# Fitting a helical minibinder to a response regulatory domain

This site asks a binder to cover exposed aromatic and aliphatic side chains while also satisfying the charged residues and backbone groups among them. Burying nonpolar surface is generally favorable, but burying a charge without a partner is costly. The target is a response regulatory domain-containing protein from the Bacteroidota/Chlorobiota group, and the binder is a 71-residue minibinder. All structures and effects described here are predictions from a structural model, plausible but untested by experiment.

Target sequence: MKKLLIVDDEKDYLNSLVVSLRKKFDITFATNYSSALGELQKGVDIALIDIRLVKNDEKNIDGLKILEWIKMNKPEISAFIMSSYTEFSYAEHALNLGAKHFFKKPIDIISLTAILQEKG

Starting binder: NKEEMMKEMARLMIRVLRRLKREGLMSEEAVEEMIEEVEKAEKKNEEALRELFYDVMQIAFELINEARKKQ

Predicted structure:
Amino acid sequence: MKKLLIVDDEKDYLNSLVVSLRKKFDITFATNYSSALGELQKGVDIALIDIRLVKNDEKNIDGLKILEWIKMNKPEISAFIMSSYTEFSYAEHALNLGAKHFFKKPIDIISLTAILQEKG
Amino acid sequence: NKEEMMKEMARLMIRVLRRLKREGLMSEEAVEEMIEEVEKAEKKNEEALRELFYDVMQIAFELINEARKKQ
């Protein structure tokens, strides 16, 4: 099974993704920039990263910083971005940083699983 | 404000579509057709534009990443 890192500061949503995906992937998770880097350094195959990782900071783009770190340090990792509607303006930035797909939250689990298996 | 957000969303989609044409990833005819759909959706309502946005971005991610694999 491929190793999947999920990064999201909203713990209830993060847990729902873990439960939904654990039969298909070896899952690790993080809720902030620092812990995400720690997990990435341990080695993963796929990363699914939320753009905003600080609650109540609408300008927070720590997810894009993680994506940039992957591009610069571990470009072999297949990186994917997820976002809420209010973060749509960052989709092109994520594309330029090498993300393989951009998901709108809430994500359809069947669609998510298929895309991660095909492109991950 | 919603009106400014919709204009920004439409501009981003058109910029991305023009990039796909410029890089030879999508034909001029297909890009022009999609730009017309963006302009129609912008005049229609926010929901129509938002739905089209994710379709356009999904196409862009697929085509650009496929091109990256061939290099």

The binder meets the target with helices 1 and 3. Residues numbered up to 71 below belong to the binder, and higher numbers belong to the target. Each mutant is compared with the parent, the best design so far, and its changes are carried forward only where stated.

## E8V and E62Y

Q: How do E8V and E62Y alter the interaction with the target?

A: The predicted interaction is greatly diminished. In the parent, Glu8 grazes target Phe88 and Glu62 forms a salt bridge with target Lys119. The mutant cannot be placed reliably on the target, so its contacts are unknown, though losing the charge pair may contribute.

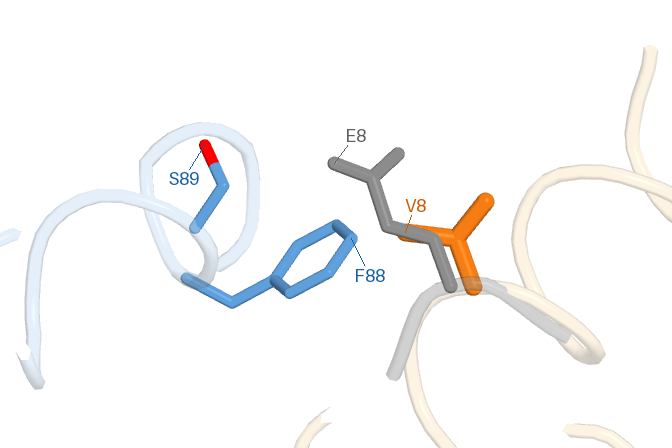
E8V near target Phe88 and Ser89, with the old side chain gray, the new one orange and target residues blue. In every panel, a dashed line is a polar contact in that particular model; some don't hold up in repeat predictions, and the text doesn't count them.

## E8S and R68E

Q: Which binds more tightly, the E8S/R68E mutant or the parent?

A: The parent is predicted to. Ser8, like the glutamate before it, only brushes target Phe88. Arg68 donates a hydrogen bond to the backbone of target Leu95, whereas Glu68 finds no lasting partner. A carboxylate cannot donate that bond, making R68E the likelier cause.

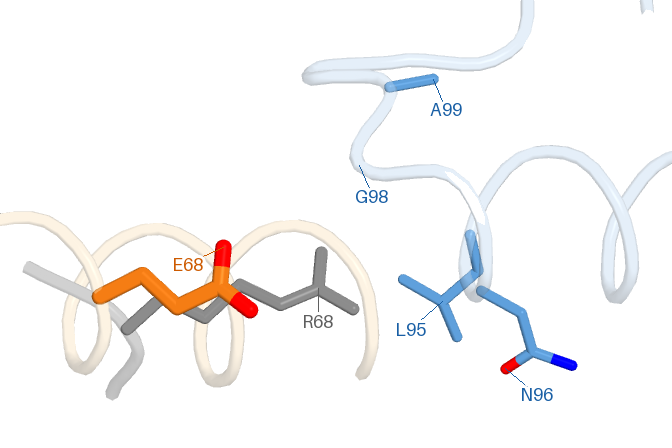
R68E beside target Leu95, Asn96, Gly98 and Ala99.

## Y54F and N65D

Q: True or false: Y54F and N65D change binding very little?

A: False; predicted binding deteriorates. Phe54 keeps the tyrosine's packing against target Phe102 and Lys104 and adds Tyr85. Asp65 trades a hydrogen bond to the backbone of target Ala99 for a salt bridge with Lys119. Meanwhile, binder Met5, Met9 and Glu46 all lose Tyr85, which may outweigh the gains.

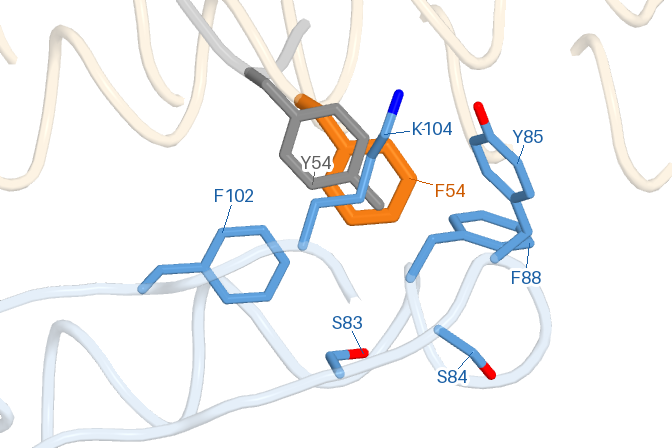
Y54F with target Tyr85, Phe88, Phe102 and Lys104.

## R50V and N65A

Q: How would you describe the impact of R50V and N65A on binding?

A: Negligible, according to the prediction. Val50 rests against target Tyr85, as the arginine does. Ala65 gives up the hydrogen bond to target Ala99, while binder Arg19 gains a salt bridge with Glu92. These effects may be small or may cancel, and the parent stays.

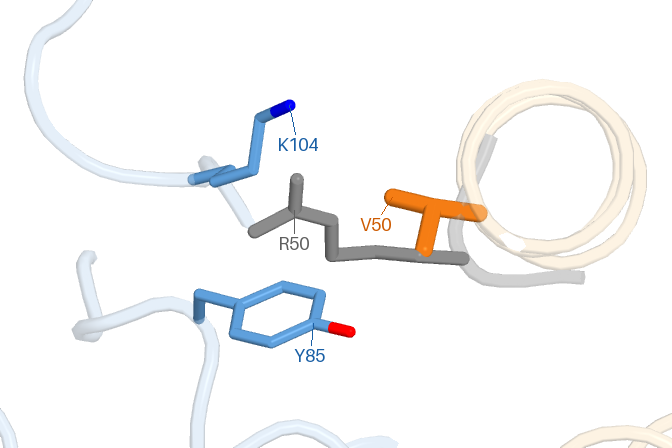
R50V beside target Tyr85 and Lys104.

## R50V and E51D

Q: True or false: the R50V/E51D mutant would outperform the parent?

A: True, it is predicted to bind better. Val50 again lies against target Tyr85, and binder Arg19 again gains the bridge to Glu92. Asp51 just reaches target Lys104, where Glu51 has no stable contact. The advantage over the previous mutant could come from adding Asp51 or from keeping Asn65. This mutant becomes the parent.

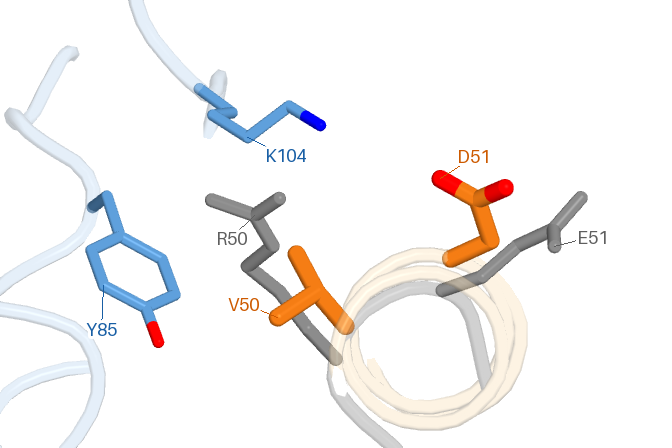
R50V and E51D with target Tyr85 and Lys104.

## V16R and R19Q

Q: What do V16R and R19Q do to the interaction?

A: The modelled interaction is sharply diminished, with no dependable bound arrangement. In the parent, Val16 sits against target Glu92, while Arg19 pairs with that glutamate and hydrogen-bonds to Asn96. A long arginine may not fit the valine's space, and glutamine lacks the charge for a salt bridge.

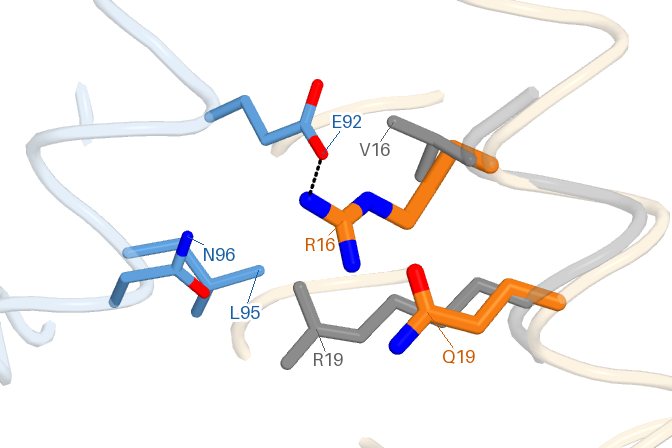
V16R and R19Q near target Glu92, Leu95 and Asn96.

## R19A and Y54I

Q: Which holds the target more tightly, the R19A/Y54I mutant or the parent?

A: The parent, by a wide predicted margin. Ala19 loses the links to target Glu92 and Asn96. Ile54 keeps target Lys104 but exchanges Phe102 for Phe88, from which binder Met5 and Glu8 withdraw. New contacts elsewhere apparently cannot compensate, and either change could be responsible.

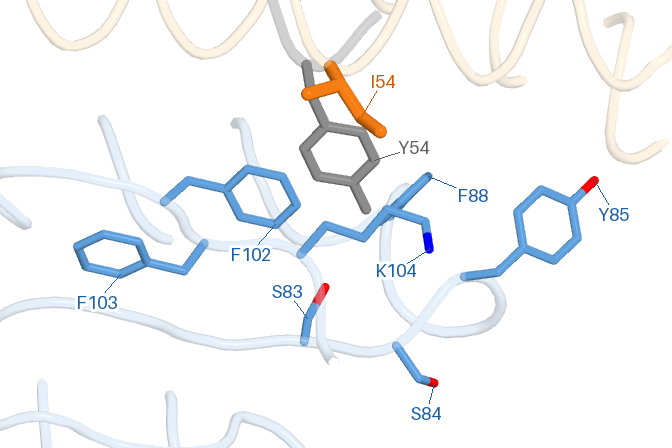
Y54I among target Tyr85, Phe88, Phe102 and Lys104.

## Y54F and I64L

Q: True or false: Y54F and I64L make little difference to binding?

A: False; computed binding deteriorates severely. Phe54 retains target Phe102 and Lys104 and adds Tyr85, while Leu64 touches target Leu95 as isoleucine does. The contacts do not explain this result. The missing hydroxyl or leucine's different branching might matter.

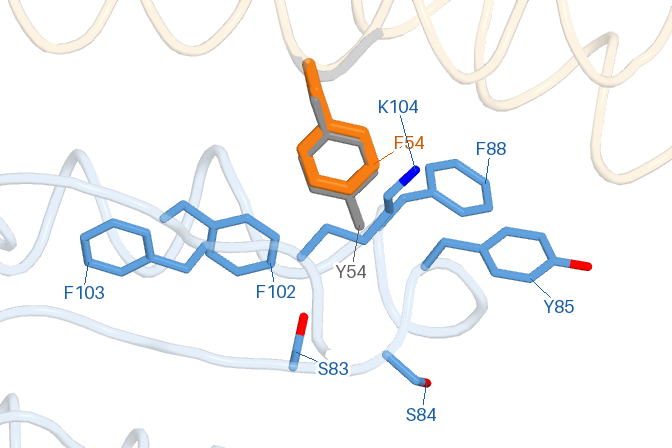
Y54F near target Ser83, Tyr85, Phe102 and Lys104.

## V16R and M57N

Q: What impact do V16R and M57N have on binding?

A: A strongly negative one is predicted. In the parent, Val16 lies against target Glu92 and Met57 covers Ala91, but the model finds no convincing complex for the mutant. Both mutants with V16R share this behavior, which suggests crowding, although a short, polar asparagine may also suit Ala91 poorly.

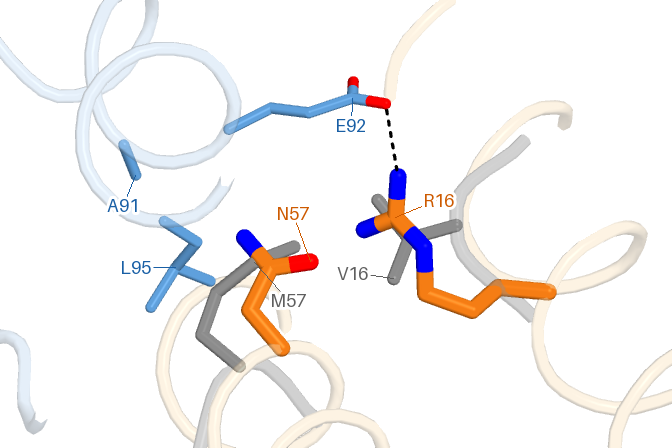
V16R and M57N with target Ala91, Glu92 and Leu95.

## F53L and A60F

Q: True or false: the F53L/A60F mutant would bind better than the parent?

A: False, it is expected to underperform badly. Phe53 spans target Phe88 and Ala91, whereas Leu53 reaches only Phe88. Ala60 skims target Leu95, while the bulkier Phe60 presses against Leu95 and Glu92. Binder Met5, Glu8 and Met9 all lose Phe88, although Leu12 gains it, suggesting that the redistributed bulk disturbs helix 1.

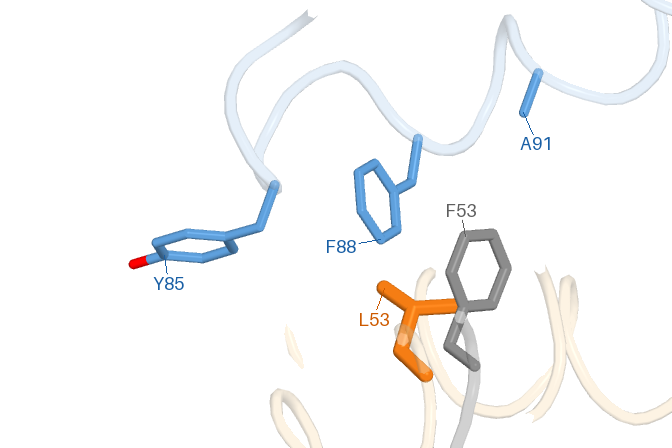
F53L beside target Tyr85, Phe88 and Ala91.

## F53M and R68H

Q: How do F53M and R68H affect the interaction?

A: It is predicted to be much diminished. Met53 keeps target Phe88 but loses Ala91, and the shorter His68 misses the backbone of Leu95. Binder Met5 and Glu8 also leave Phe88, and Arg19 loses its salt bridge. A flexible chain may be a poor substitute for the flat ring, but the two changes cannot be separated.

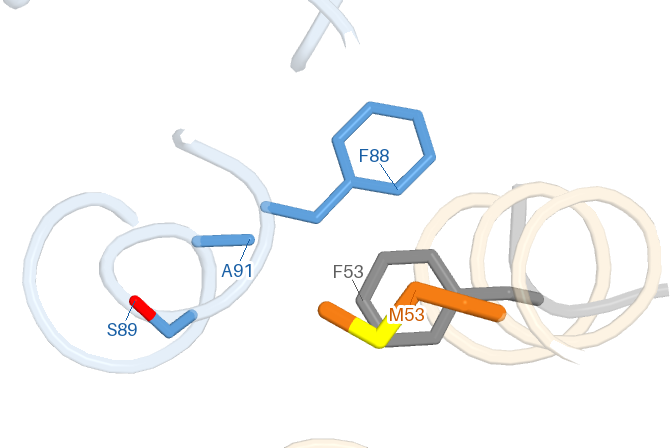
F53M with target Phe88, Ser89 and Ala91.

## E8R and R68M

Q: Which is the tighter binder, the E8R/R68M mutant or the parent?

A: The parent, in the model. Arg8 lies against target Phe88, as Glu8 does in this parent. Met68 only brushes target Leu95 and cannot donate arginine's hydrogen bond to its backbone. That loss is the more plausible cause, implying that length alone is insufficient at position 68.

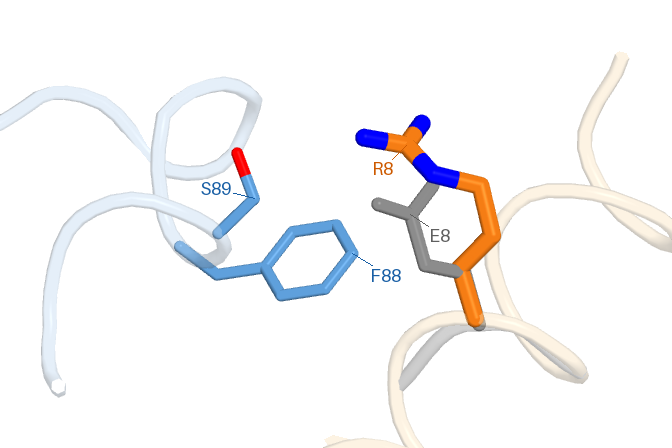
E8R near target Phe88 and Ser89.

## R15K and F61L

Q: True or false: R15K and F61L leave binding nearly unchanged?

A: False; predicted binding falls steeply. Lys15 preserves the salt bridge with target Glu92. Phe61 nestles among target Ala94, Leu95 and the stretch from Ala99 to Phe102, but Leu61 no longer reaches Ala94 or Phe102. Incomplete filling of this patch is a reasonable explanation, despite new contacts made by binder Tyr54.

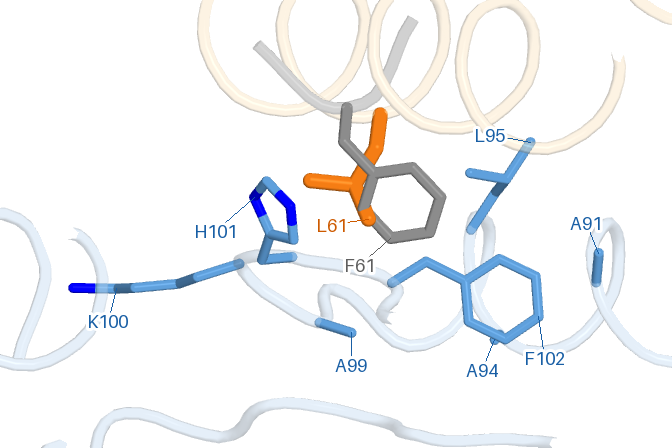
F61L among target Ala94, Leu95, His101 and Phe102.

## M9W and R15Y

Q: How would you rate the effect of M9W and R15Y on binding?

A: Very negative, by prediction. Trp9 keeps methionine's contacts with target Tyr85 and Phe88, but binder Met5 loses both and Glu8 loses Phe88. Tyr15 touches target Glu92 without arginine's salt bridge. The large indole may displace its neighbors, and the missing charge may add to the cost.

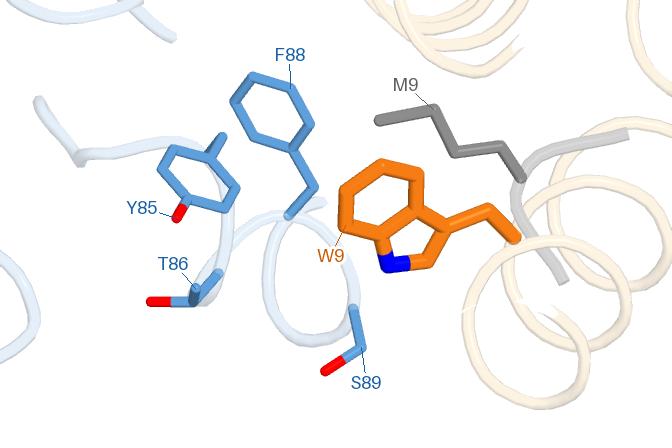
M9W beside target Tyr85, Thr86, Phe88 and Ser89.

## D55S and Q58G

Q: True or false: the D55S/Q58G mutant would surpass the parent in binding?

A: True, it is computed to bind better. Neither Asp55 nor Ser55 engages the target consistently, and Gly58 only grazes target His101, against which Gln58 rests. The contacts do not account for the gain. Both changes are carried forward in the new parent.

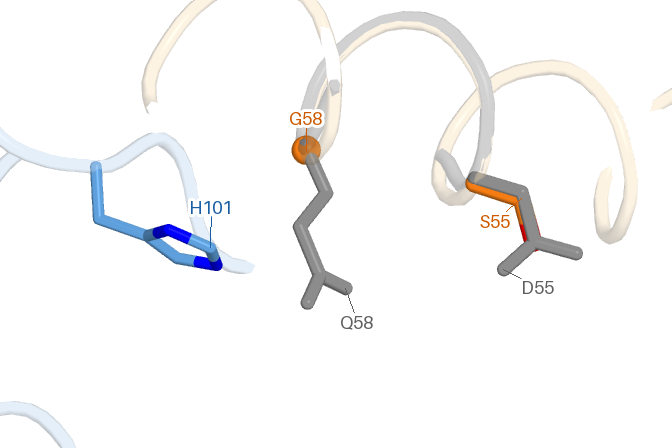
Q58G and D55S with target His101.

## R19K and E62D

Q: How do R19K and E62D alter the interaction?

A: The predicted interaction is diminished. Lys19 keeps a positive charge yet loses arginine's links to target Glu92 and Asn96. Asp62 forms a salt bridge with target Lys119, which Glu62 hardly reaches in this parent. The loss at position 19 probably dominates, perhaps because arginine's broad guanidinium group can serve both partners at once.

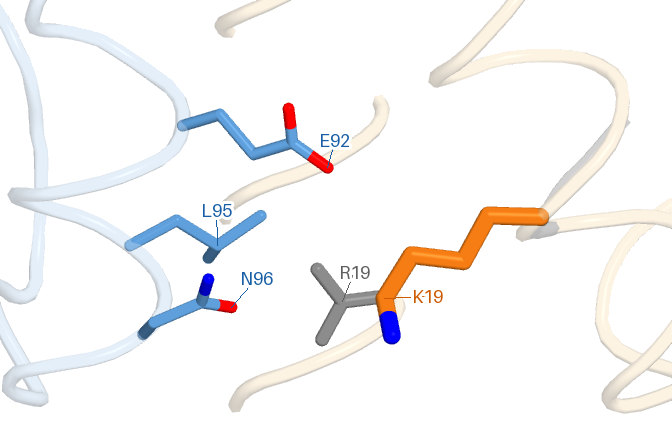
R19K near target Glu92, Leu95 and Asn96.

## R19E and R68K

Q: Which binds more tightly, the R19E/R68K mutant or the parent?

A: The parent is predicted to, by far. Glu19 loses target Glu92 and Asn96 and may be repelled by the former. Lys68 skims target Leu95 and Gly98 without arginine's backbone hydrogen bond, suggesting that charge alone does not secure that contact.

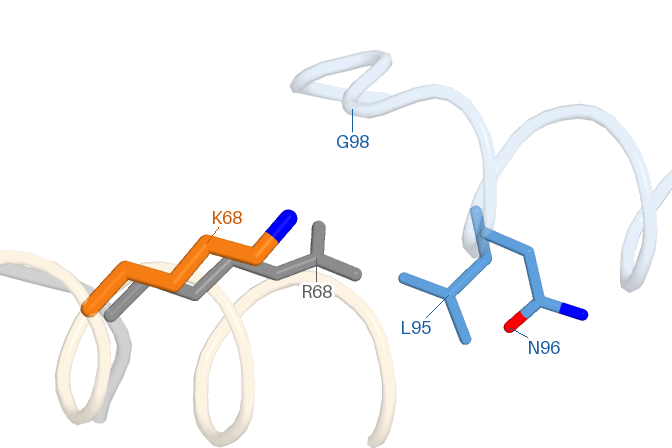
R68K beside target Leu95, Asn96 and Gly98.

## Y54D and F61D

Q: True or false: Y54D and F61D have little effect on binding?

A: False; modelled binding deteriorates drastically, and no reliable placement emerges. In the parent, Tyr54 covers target Phe102 and Lys104, and Phe61 fills the patch between Leu95 and Phe102. Small, charged aspartates would remove that packing and be costly to bury against nonpolar surface.

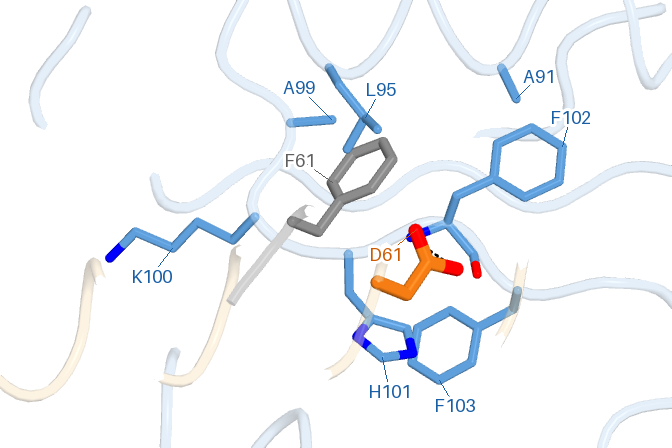
F61D among target Leu95, Ala99, His101 and Phe102.

## E46L and I64V

Q: How would you describe the impact of E46L and I64V on binding?

A: Positive, according to the prediction. Leu46 replaces a hydrogen bond to target Tyr85 with nonpolar packing, and the smaller Val64 still meets Leu95. Binder Leu12, Val50 and Tyr54 gain contacts with Phe88, Lys104 and Tyr85, respectively. A closer fit around the target's rings may explain the gain, though neither change is isolated. Both are kept.

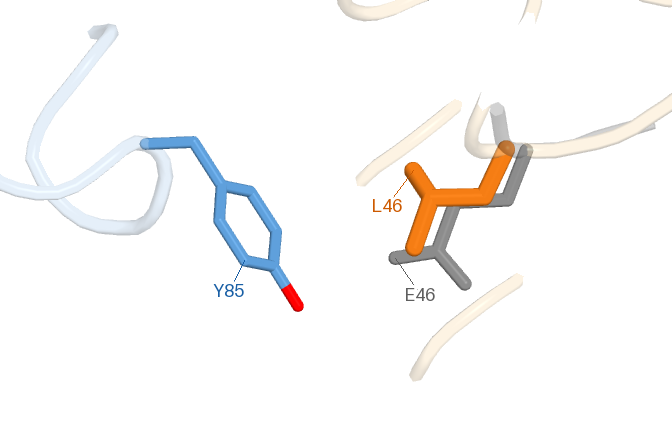
E46L beside target Tyr85.

## The resulting design

The E46L/I64V mutant is the best design overall and is predicted to bind far better than the start. It carries E46L, R50V, E51D, D55S, Q58G and I64V, all in helix 3.

Final binder: NKEEMMKEMARLMIRVLRRLKREGLMSEEAVEEMIEEVEKAEKKNLEALVDLFYSVMGIAFELVNEARKKQ

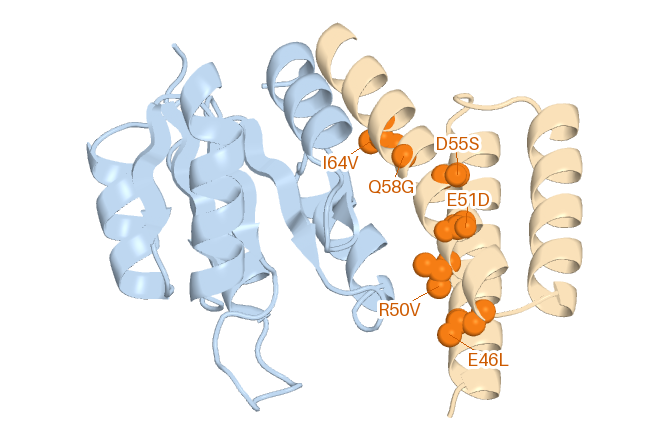
The whole final complex, with the target pale blue, the binder pale orange and side chains that differ from the start as orange spheres.

## What this target wants from a binder

The predictions favor an aromatic center on binder helix 3: Phe53 against target Phe88 and Ala91, Tyr54 across Tyr85 and Phe102 to Lys104, and Phe61 between Leu95 and Phe102. Around it they favor nonpolar side chains of moderate size. Binder Met5, Met9, Leu12, Leu46 and Val50 cover the Tyr85 and Phe88 rings, Met57 covers Ala91, and Val64 meets Leu95. Small residues suit positions 55 and 58, for unclear reasons.

Among polar contacts, the predictions favor arginine: binder Arg15 and Arg19 at target Glu92, Arg19 also at Asn96, and Arg68 at the Leu95 backbone. Binder Asn65 bonds to the Ala99 backbone, while Glu62 and Glu66 pair with Lys119.

The predictions disfavor replacing the central rings or these arginines, even with similar residues, and adding bulk at positions 9, 16 or 60. Because every mutant carries two changes, each preference for a single position remains an inference.